# Tuning a minibinder against a gluconate 2-dehydrogenase subunit 3 family protein

Target, from Acuticoccus (possibly one domain of the protein): MSLDLLPTVLDRLLPGDDELGWPSASDIELPRKALKLAAERDATGALETLLAKLPGDFATLEEAGQVAALEALEGADPDGFATLILYAYGAYYTDAGVRCVVEARTGYPARPPQPKGYALPPFDESLLATVRQRAPFWRKVEG

Starting minibinder, 65 residues: MKKLTDKQLEALVDVAAEVFEEYGIPYSRKELEEFFPEAKELSKQGFSHQEIFLEFLKSALESNQ

A model of the two together, with the target as the first chain:
Amino acid sequence: MSLDLLPTVLDRLLPGDDELGWPSASDIELPRKALKLAAERDATGALETLLAKLPGDFATLEEAGQVAALEALEGADPDGFATLILYAYGAYYTDAGVRCVVEARTGYPARPPQPKGYALPPFDESLLATVRQRAPFWRKVEG
Amino acid sequence: MKKLTDKQLEALVDVAAEVFEEYGIPYSRKELEEFFPEAKELSKQGFSHQEIFLEFLKSALESNQ
Repeated sequence: MSLDLLPTVLDRLLPGDDELGWPSASDIELPRKALKLAAERDATGALETLLAKLPGDFATLEEAGQVAALEALEGADPDGFATLILYAYGAYYTDAGVRCVVEARTGYPARPPQPKGYALPPFDESLLATVRQRAPFWRKVEG
Repeated sequence: MKKLTDKQLEALVDVAAEVFEEYGIPYSRKELEEFFPEAKELSKQGFSHQEIFLEFLKSALESNQ
């Protein structure tokens, strides 16, 4: 079944970063979470169709071969690959462990309102200043 | 896969919108999409998808001023 390749695919897409504290897909059971998200949107079939285009020996390829196969897959089916990214990264950034890393890096609470009064109004300017230290001129550039 | 393609970066807009709804953060999809040229530049400089996602978050926070 092509979805059997999903764990290997997700570990290649989301290998994590031990030095920066980002978990891998395997660390957070991402295959299960991404499939749950996709099923809620009736998108499991789209993922099956996409992964069926991988070479039959995909799981046995070395890392560079797997990366090359995924790059080729995106070239062959860019919209299908974007769907994979949506559910993989969507599930990744809503994971509790990943949200903790997001909070640590930004100072912004990355989950629903906290008991100690996380609330949008009033917004804490010191928190925003930390997030904005690379103040992007692009936010006001006419498109 | 460290460097993101243009199509993957476009998908990150959809990811940011989905995730920010789950986080409970107000966002403007138009402003997230307008961040795409900066996200593309960050990817070329070697920034990871996590770092690019954090920049989308900063964009959303600034949009809600």

The site is largely helical. Binder helix 1 lies along the target's Phe81, Ile85, Leu86 and Tyr89, while helix 3 meets the target's Trp22, Val102, Arg105 and Tyr108. Both helices reach target Tyr93. Every structure and outcome here is computed, and none is measured in an assay.

Mutations always refer to the binder.

## 1. Gln8Met

Binder Gln8, in helix 1, rests against target Glu74, Phe81 and Ile85. With methionine, predicted affinity rises, and this variant becomes the running best.

Met8 keeps only the hydrophobic partners, Phe81 and Ile85, which probably suit its nonpolar side chain better than an amide. The gain comes even though the binder shifts, losing its Lys7 salt bridge to target Asp79 and its Glu22 contact with target Thr94.

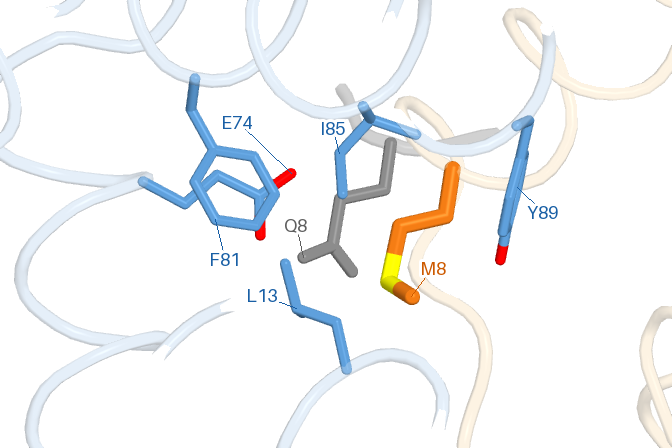
Gln8Met near target Glu74, Phe81 and Ile85, with the old side chain gray, the new one orange and target residues blue. These views use one predicted model apiece and draw its polar contacts as dashes; a bond that most other predictions lack is treated as absent in the text.

## 2. Lys58Ile

In helix 3, binder Lys58 leans on target Thr106. Computed binding goes down with isoleucine, so lysine stays.

Ile58 touches the same threonine, and the contacts do not explain the loss.

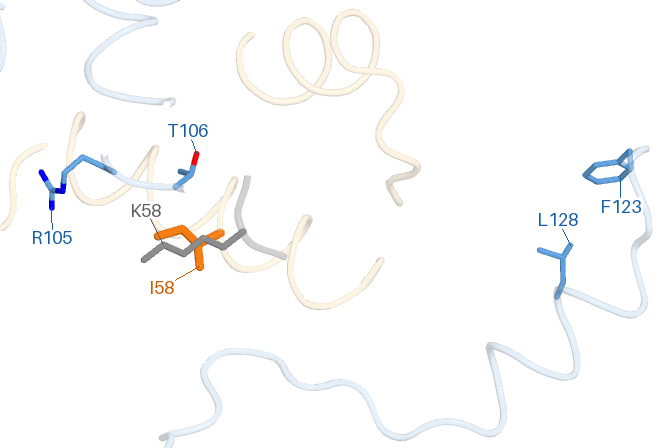
Lys58Ile with target Arg105 and Thr106.

## 3. Asp14Gln

Binder Asp14, in helix 1, only grazes target Leu86. The glutamine variant outperforms the running best in silico and replaces it.

Gln14 settles against target Leu86, Phe137 and Trp138, and binder Tyr23 gains a backbone hydrogen bond with target Tyr108. A longer, uncharged side chain plausibly fits these nonpolar neighbors better than a short carboxylate.

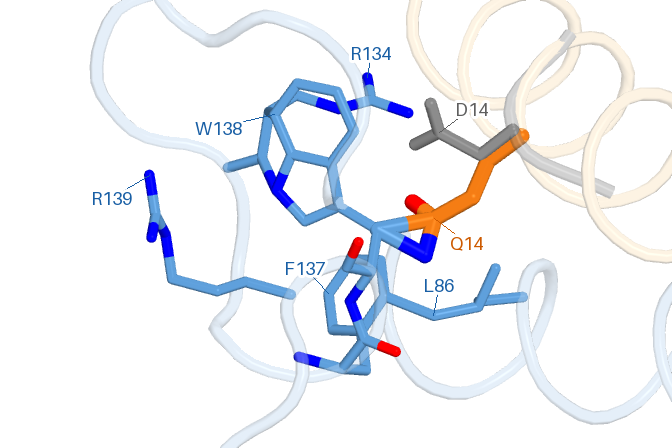
Asp14Gln with target Leu86, Phe137 and Trp138, the old binder overlaid on the new pose.

## 4. Arg29Trp and Leu54Met

Binder Arg29, in helix 2, has no stable partner, while Leu54, in helix 3, touches target Trp22, Val102 and Arg105. Predicted affinity is about unchanged, and neither mutation is kept.

Trp29 reaches target Val131 and Met54 loses Arg105, while binder Gln50 and Glu51 pick up target Tyr92 and Leu20, respectively. Gains and losses may cancel.

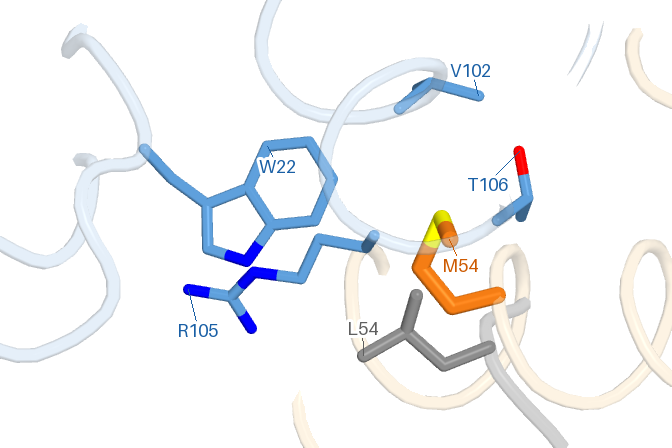
Leu54Met among target Trp22, Val102 and Arg105.

## 5. Glu21Asp

Binder Glu21, in helix 1, brushes target Lys116. Shortening it leaves computed binding about level, so glutamate remains.

Asp21 makes no lasting contact, suggesting that the marginal one contributes little at this stage.

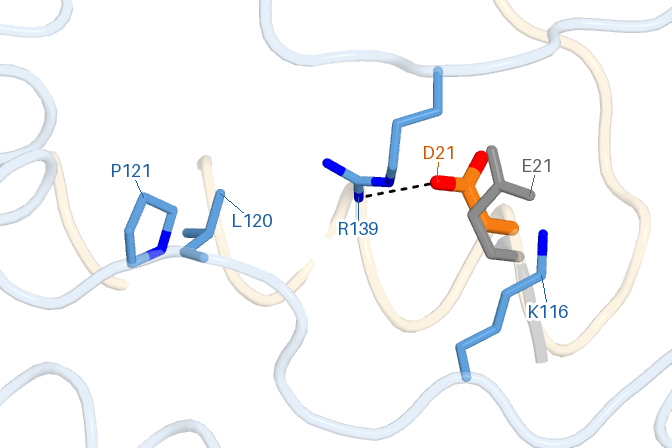
Glu21Asp with target Lys116 and Leu120.

## 6. Gln50Pro and Leu57Phe

Both positions lie in helix 3. Binder Gln50 touches target Trp22 and has a backbone hydrogen bond with target Tyr93, while binder Leu57 meets target Thr106. The pair is predicted to strengthen binding and is carried forward.

Pro50 keeps Trp22 but loses the hydrogen bond, and Phe57 spans target Val102, Thr106 and Tyr108. Binder Glu51 now touches target Leu20, hydrogen-bonds to Trp22 and forms a salt bridge with target Arg105. Broader aromatic packing and a better-placed glutamate could both help, but neither mutation can be credited alone.

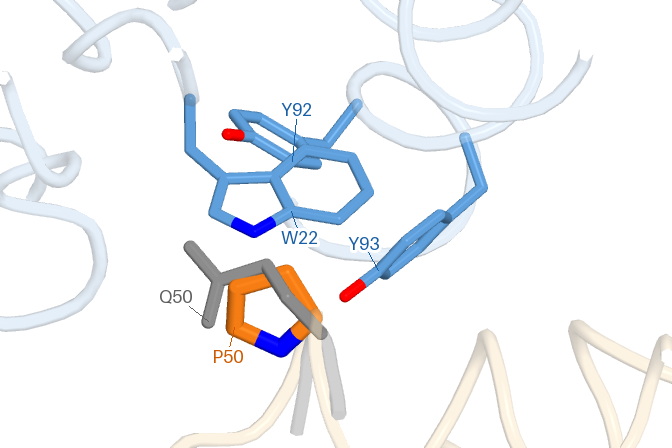
Gln50Pro beside target Trp22, Tyr92 and Tyr93.

## 7. Glu51Asp and Leu61Lys

Binder Glu51 engages target Leu20, Trp22 and Arg105, and Leu61, further along helix 3, lies against target Tyr108. Predicted affinity falls, and both mutations are dropped.

Asp51 retains the polar bonds but loses Leu20. Lys61 trades Tyr108 for a hydrogen bond to the backbone of target Thr106. Although the binder gains contacts near its N-terminus, its Val15 loses target Gly90 and its His49 loses target Leu14 and Tyr89. Reduced nonpolar packing is a likely cause, with each mutation's share unknown.

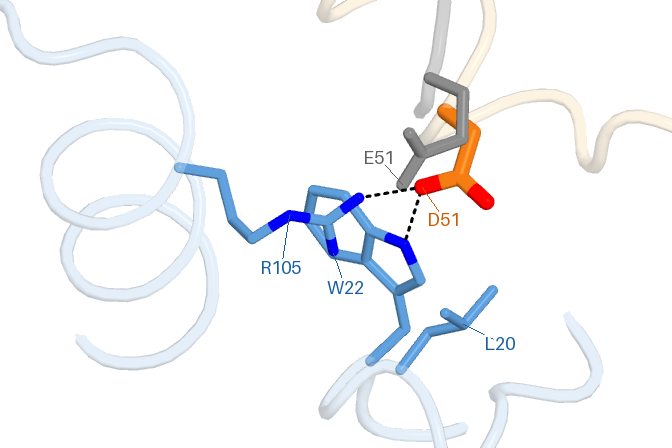
Glu51Asp with target Leu20, Trp22 and Arg105.

## 8. Ala11Val and Glu22Asp

In helix 1, binder Ala11 sits against target Ile85 and Leu86, and binder Glu22 forms a salt bridge with target Arg99. Computed binding goes up, making this the running best.

Both new residues keep those partners, and binder Lys7 gains contact with target Ala82. Valine may fill the hydrophobic patch more fully, or aspartate may hold the bridge with less flexibility; the effects are not separated.

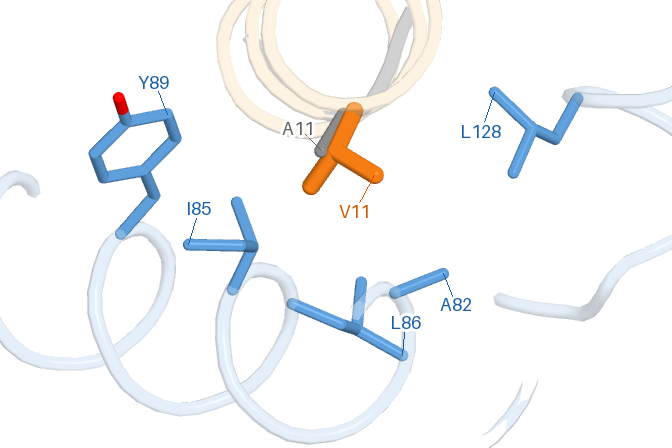
Ala11Val near target Ala82, Ile85 and Leu86, the old binder overlaid on the new pose.

## 9. Leu61Met

Binder Leu61, which contacts target Tyr108, now changes alone. This variant underperforms in silico and is set aside.

Met61 still touches Tyr108, but binder Tyr23 leaves target Glu103 and Tyr108 for target Ala110, Arg111 and the Tyr93 backbone. Compact, branched leucine may support this region better than a flexible chain, which would also fit the lysine in variant 7.

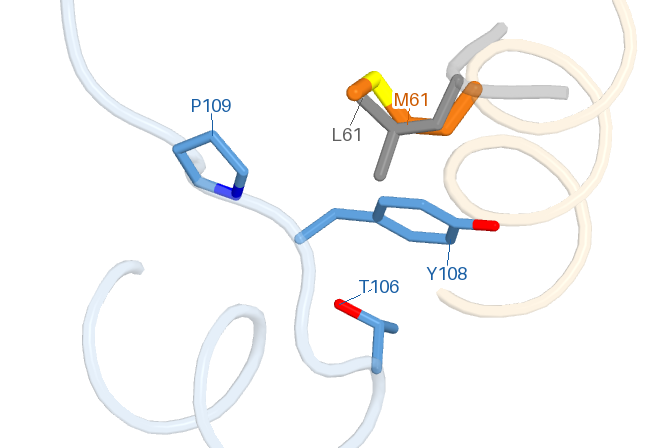
Leu61Met with target Thr106, Tyr108 and Pro109.

## 10. Glu10Gln

Binder Glu10, in helix 1, makes glancing contact with target Arg132. Removing its charge has little effect on predicted affinity, and the running best stands.

Gln10 has no stable partner, so the original attraction is probably minor.

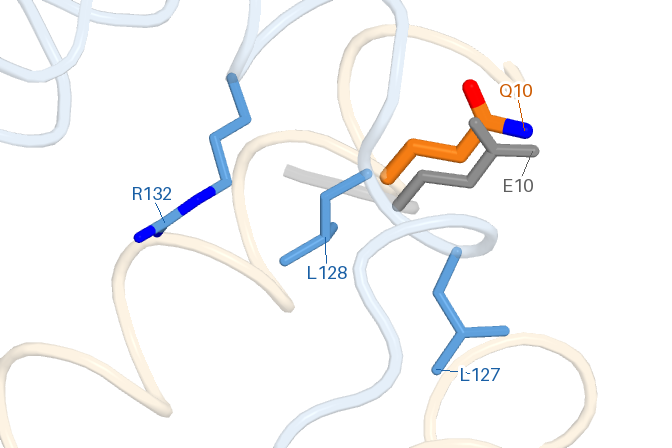
Glu10Gln with target Leu127, Leu128 and Arg132.

## 11. Glu10Gln and Arg29Glu

The same mutation near target Arg132 is paired with a charge reversal at binder Arg29, which has no lasting contact. Computed binding holds about steady, and neither is adopted.

Neither new side chain engages the target, which likely explains the tolerance.

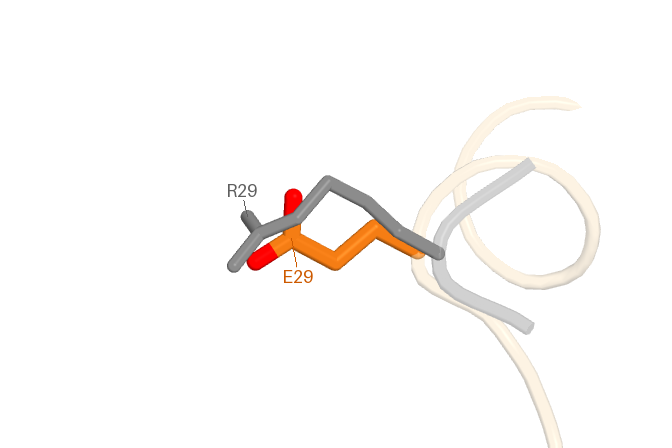
Arg29Glu, the old binder overlaid on the new pose, with no target residue near enough to draw.

## 12. Glu33Phe

Binder Glu33, in helix 2, makes no consistent contact with the target. Predicted affinity is lower with phenylalanine, so glutamate is retained.

Phe33 finds no partner either. The binder shifts, but its contacts offer no explanation.

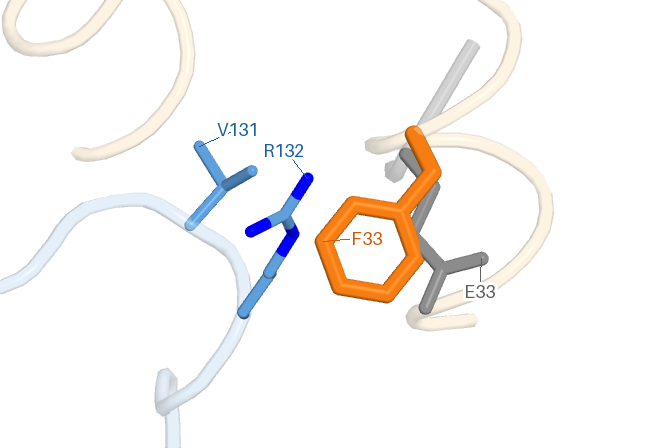
Glu33Phe with target Val131 and Arg132, the old binder overlaid on the new pose.

## 13. Arg29Glu

Binder Arg29, still without a target partner, has its charge reversed alone. The variant roughly matches the running best in silico and is not kept.

Glu29 also stays unengaged. Together with variants 4 and 11, this suggests a permissive position.

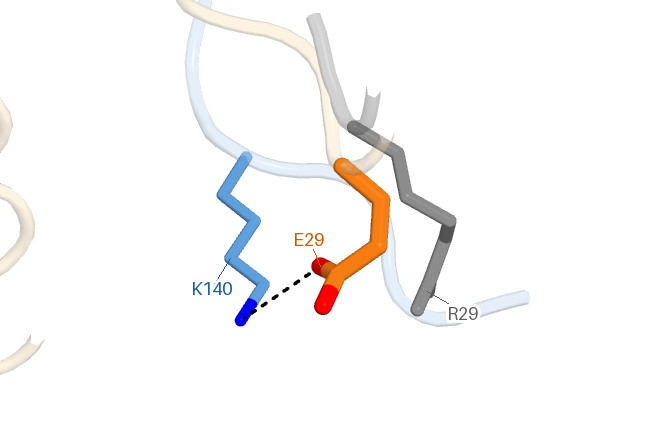
Arg29Glu with target Lys140, the old binder overlaid on the new pose.

## 14. Gly24Asn and Ile25Arg

In the loop after helix 1, binder Gly24 skims target Arg111 and Gln114, and binder Ile25 rests on target Tyr108. Predicted affinity falls sharply, and the pair is discarded.

The binder cannot be placed reliably, so its new contacts are unknown. The turn may need glycine's backbone freedom, or arginine may spoil the packing on Tyr108 while bringing positive charge near Arg111.

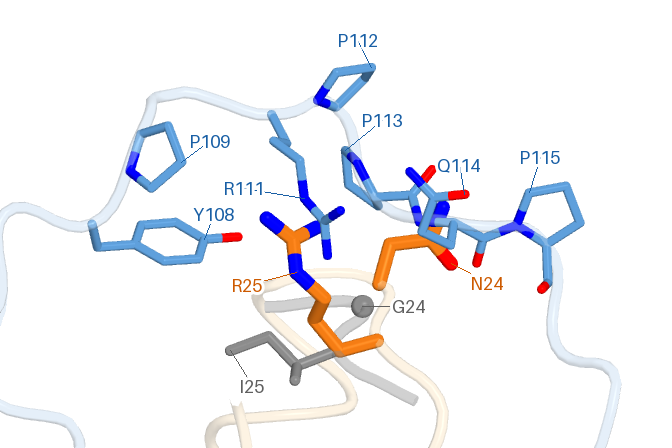
Gly24Asn and Ile25Arg overlaid on the earlier design's pose, with target Tyr108, Arg111 and Gln114.

## 15. Glu18Leu

Binder Glu18, in helix 1, pairs with target Arg41 in the starting design but has no steady partner in the running best. Leucine is predicted to weaken binding greatly and is rejected.

Leu18 touches target Leu86, and the binder adopts a different pose. The added hydrophobic surface may encourage a poorer docking arrangement, so a new contact is not necessarily a gain.

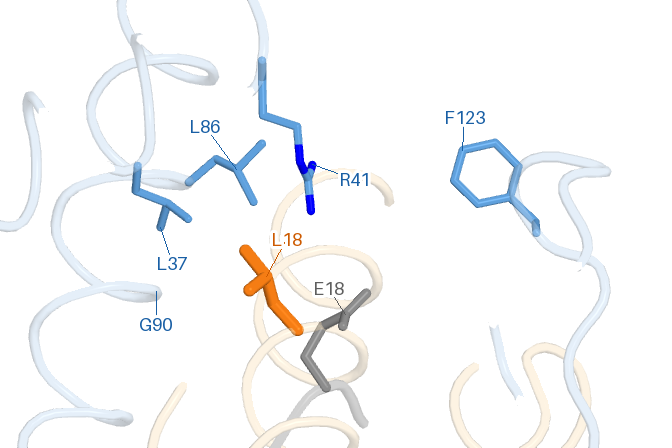
Glu18Leu with target Leu37, Arg41 and Leu86.

## 16. Glu34Phe

Binder Glu34, in helix 2, lies against target Glu142 despite their like charges. Computed binding is essentially unchanged with phenylalanine, and glutamate stays.

Phe34 makes no stable contact. The repulsion may be weak, or its relief may be offset by lost packing.

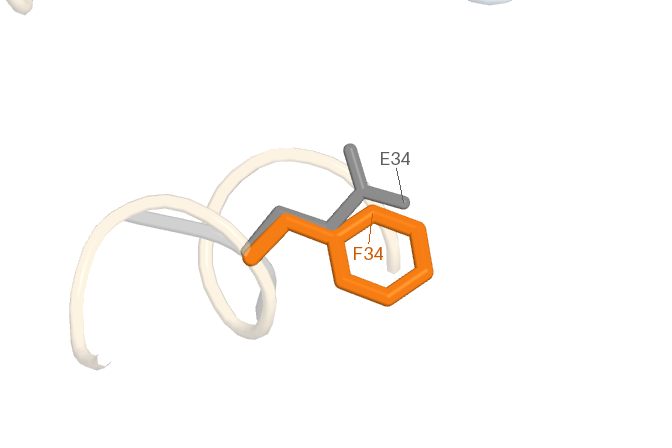
Glu34Phe, the old binder overlaid on the new pose, with no target residue close enough to show.

## What this target wants from a binder

The best design overall is variant 8, carrying Gln8Met, Ala11Val, Asp14Gln, Glu22Asp, Gln50Pro and Leu57Phe. Its predicted affinity is far higher than the starting design's, and its interface is modelled with confidence.

Final sequence: MKKLTDKMLEVLVQVAAEVFEDYGIPYSRKELEEFFPEAKELSKQGFSHPEIFLEFFKSALESNQ

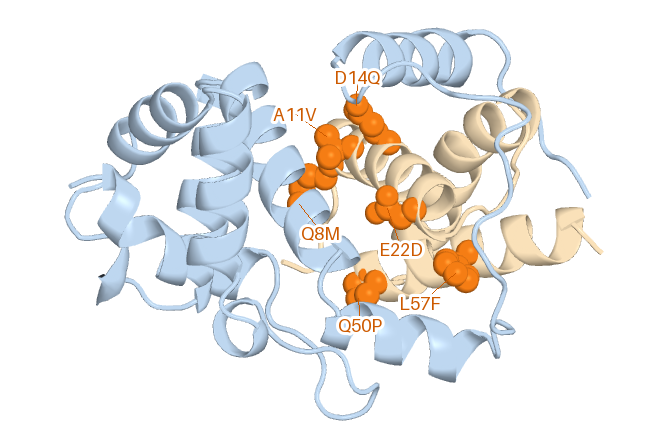
The final complex, with the target pale blue, the binder pale orange and side chains that differ from the start as orange spheres.

On helix 1, the predictions favor nonpolar Met8, Val11, Leu12 and Val15 against the target's surface from Phe81 to Tyr93. They prefer neutral glutamine to aspartate at binder position 14, which finally rests on target Phe123. Acidic binder Asp22 pairs with target Arg99, and binder Tyr23 hydrogen-bonds to target Glu103.

On helix 3, the favored design places His49 and Phe53 on target Tyr93, Pro50 and Leu54 on target Trp22, and acidic Glu51 beside target Arg105. The binder's hydrophobic Ile25, Phe57 and Leu61 gather around target Tyr108.

The predictions argue against leucine at binder position 18, changing Gly24 and Ile25 together to asparagine and arginine, and swapping Leu61 for a flexible chain. Helix 2 tolerates the changes tried at positions 29 and 34, but hydrophobic side chains that gain no new partner, such as Phe33, Phe34 or Ile58 in helix 3, leave computed binding level or lower.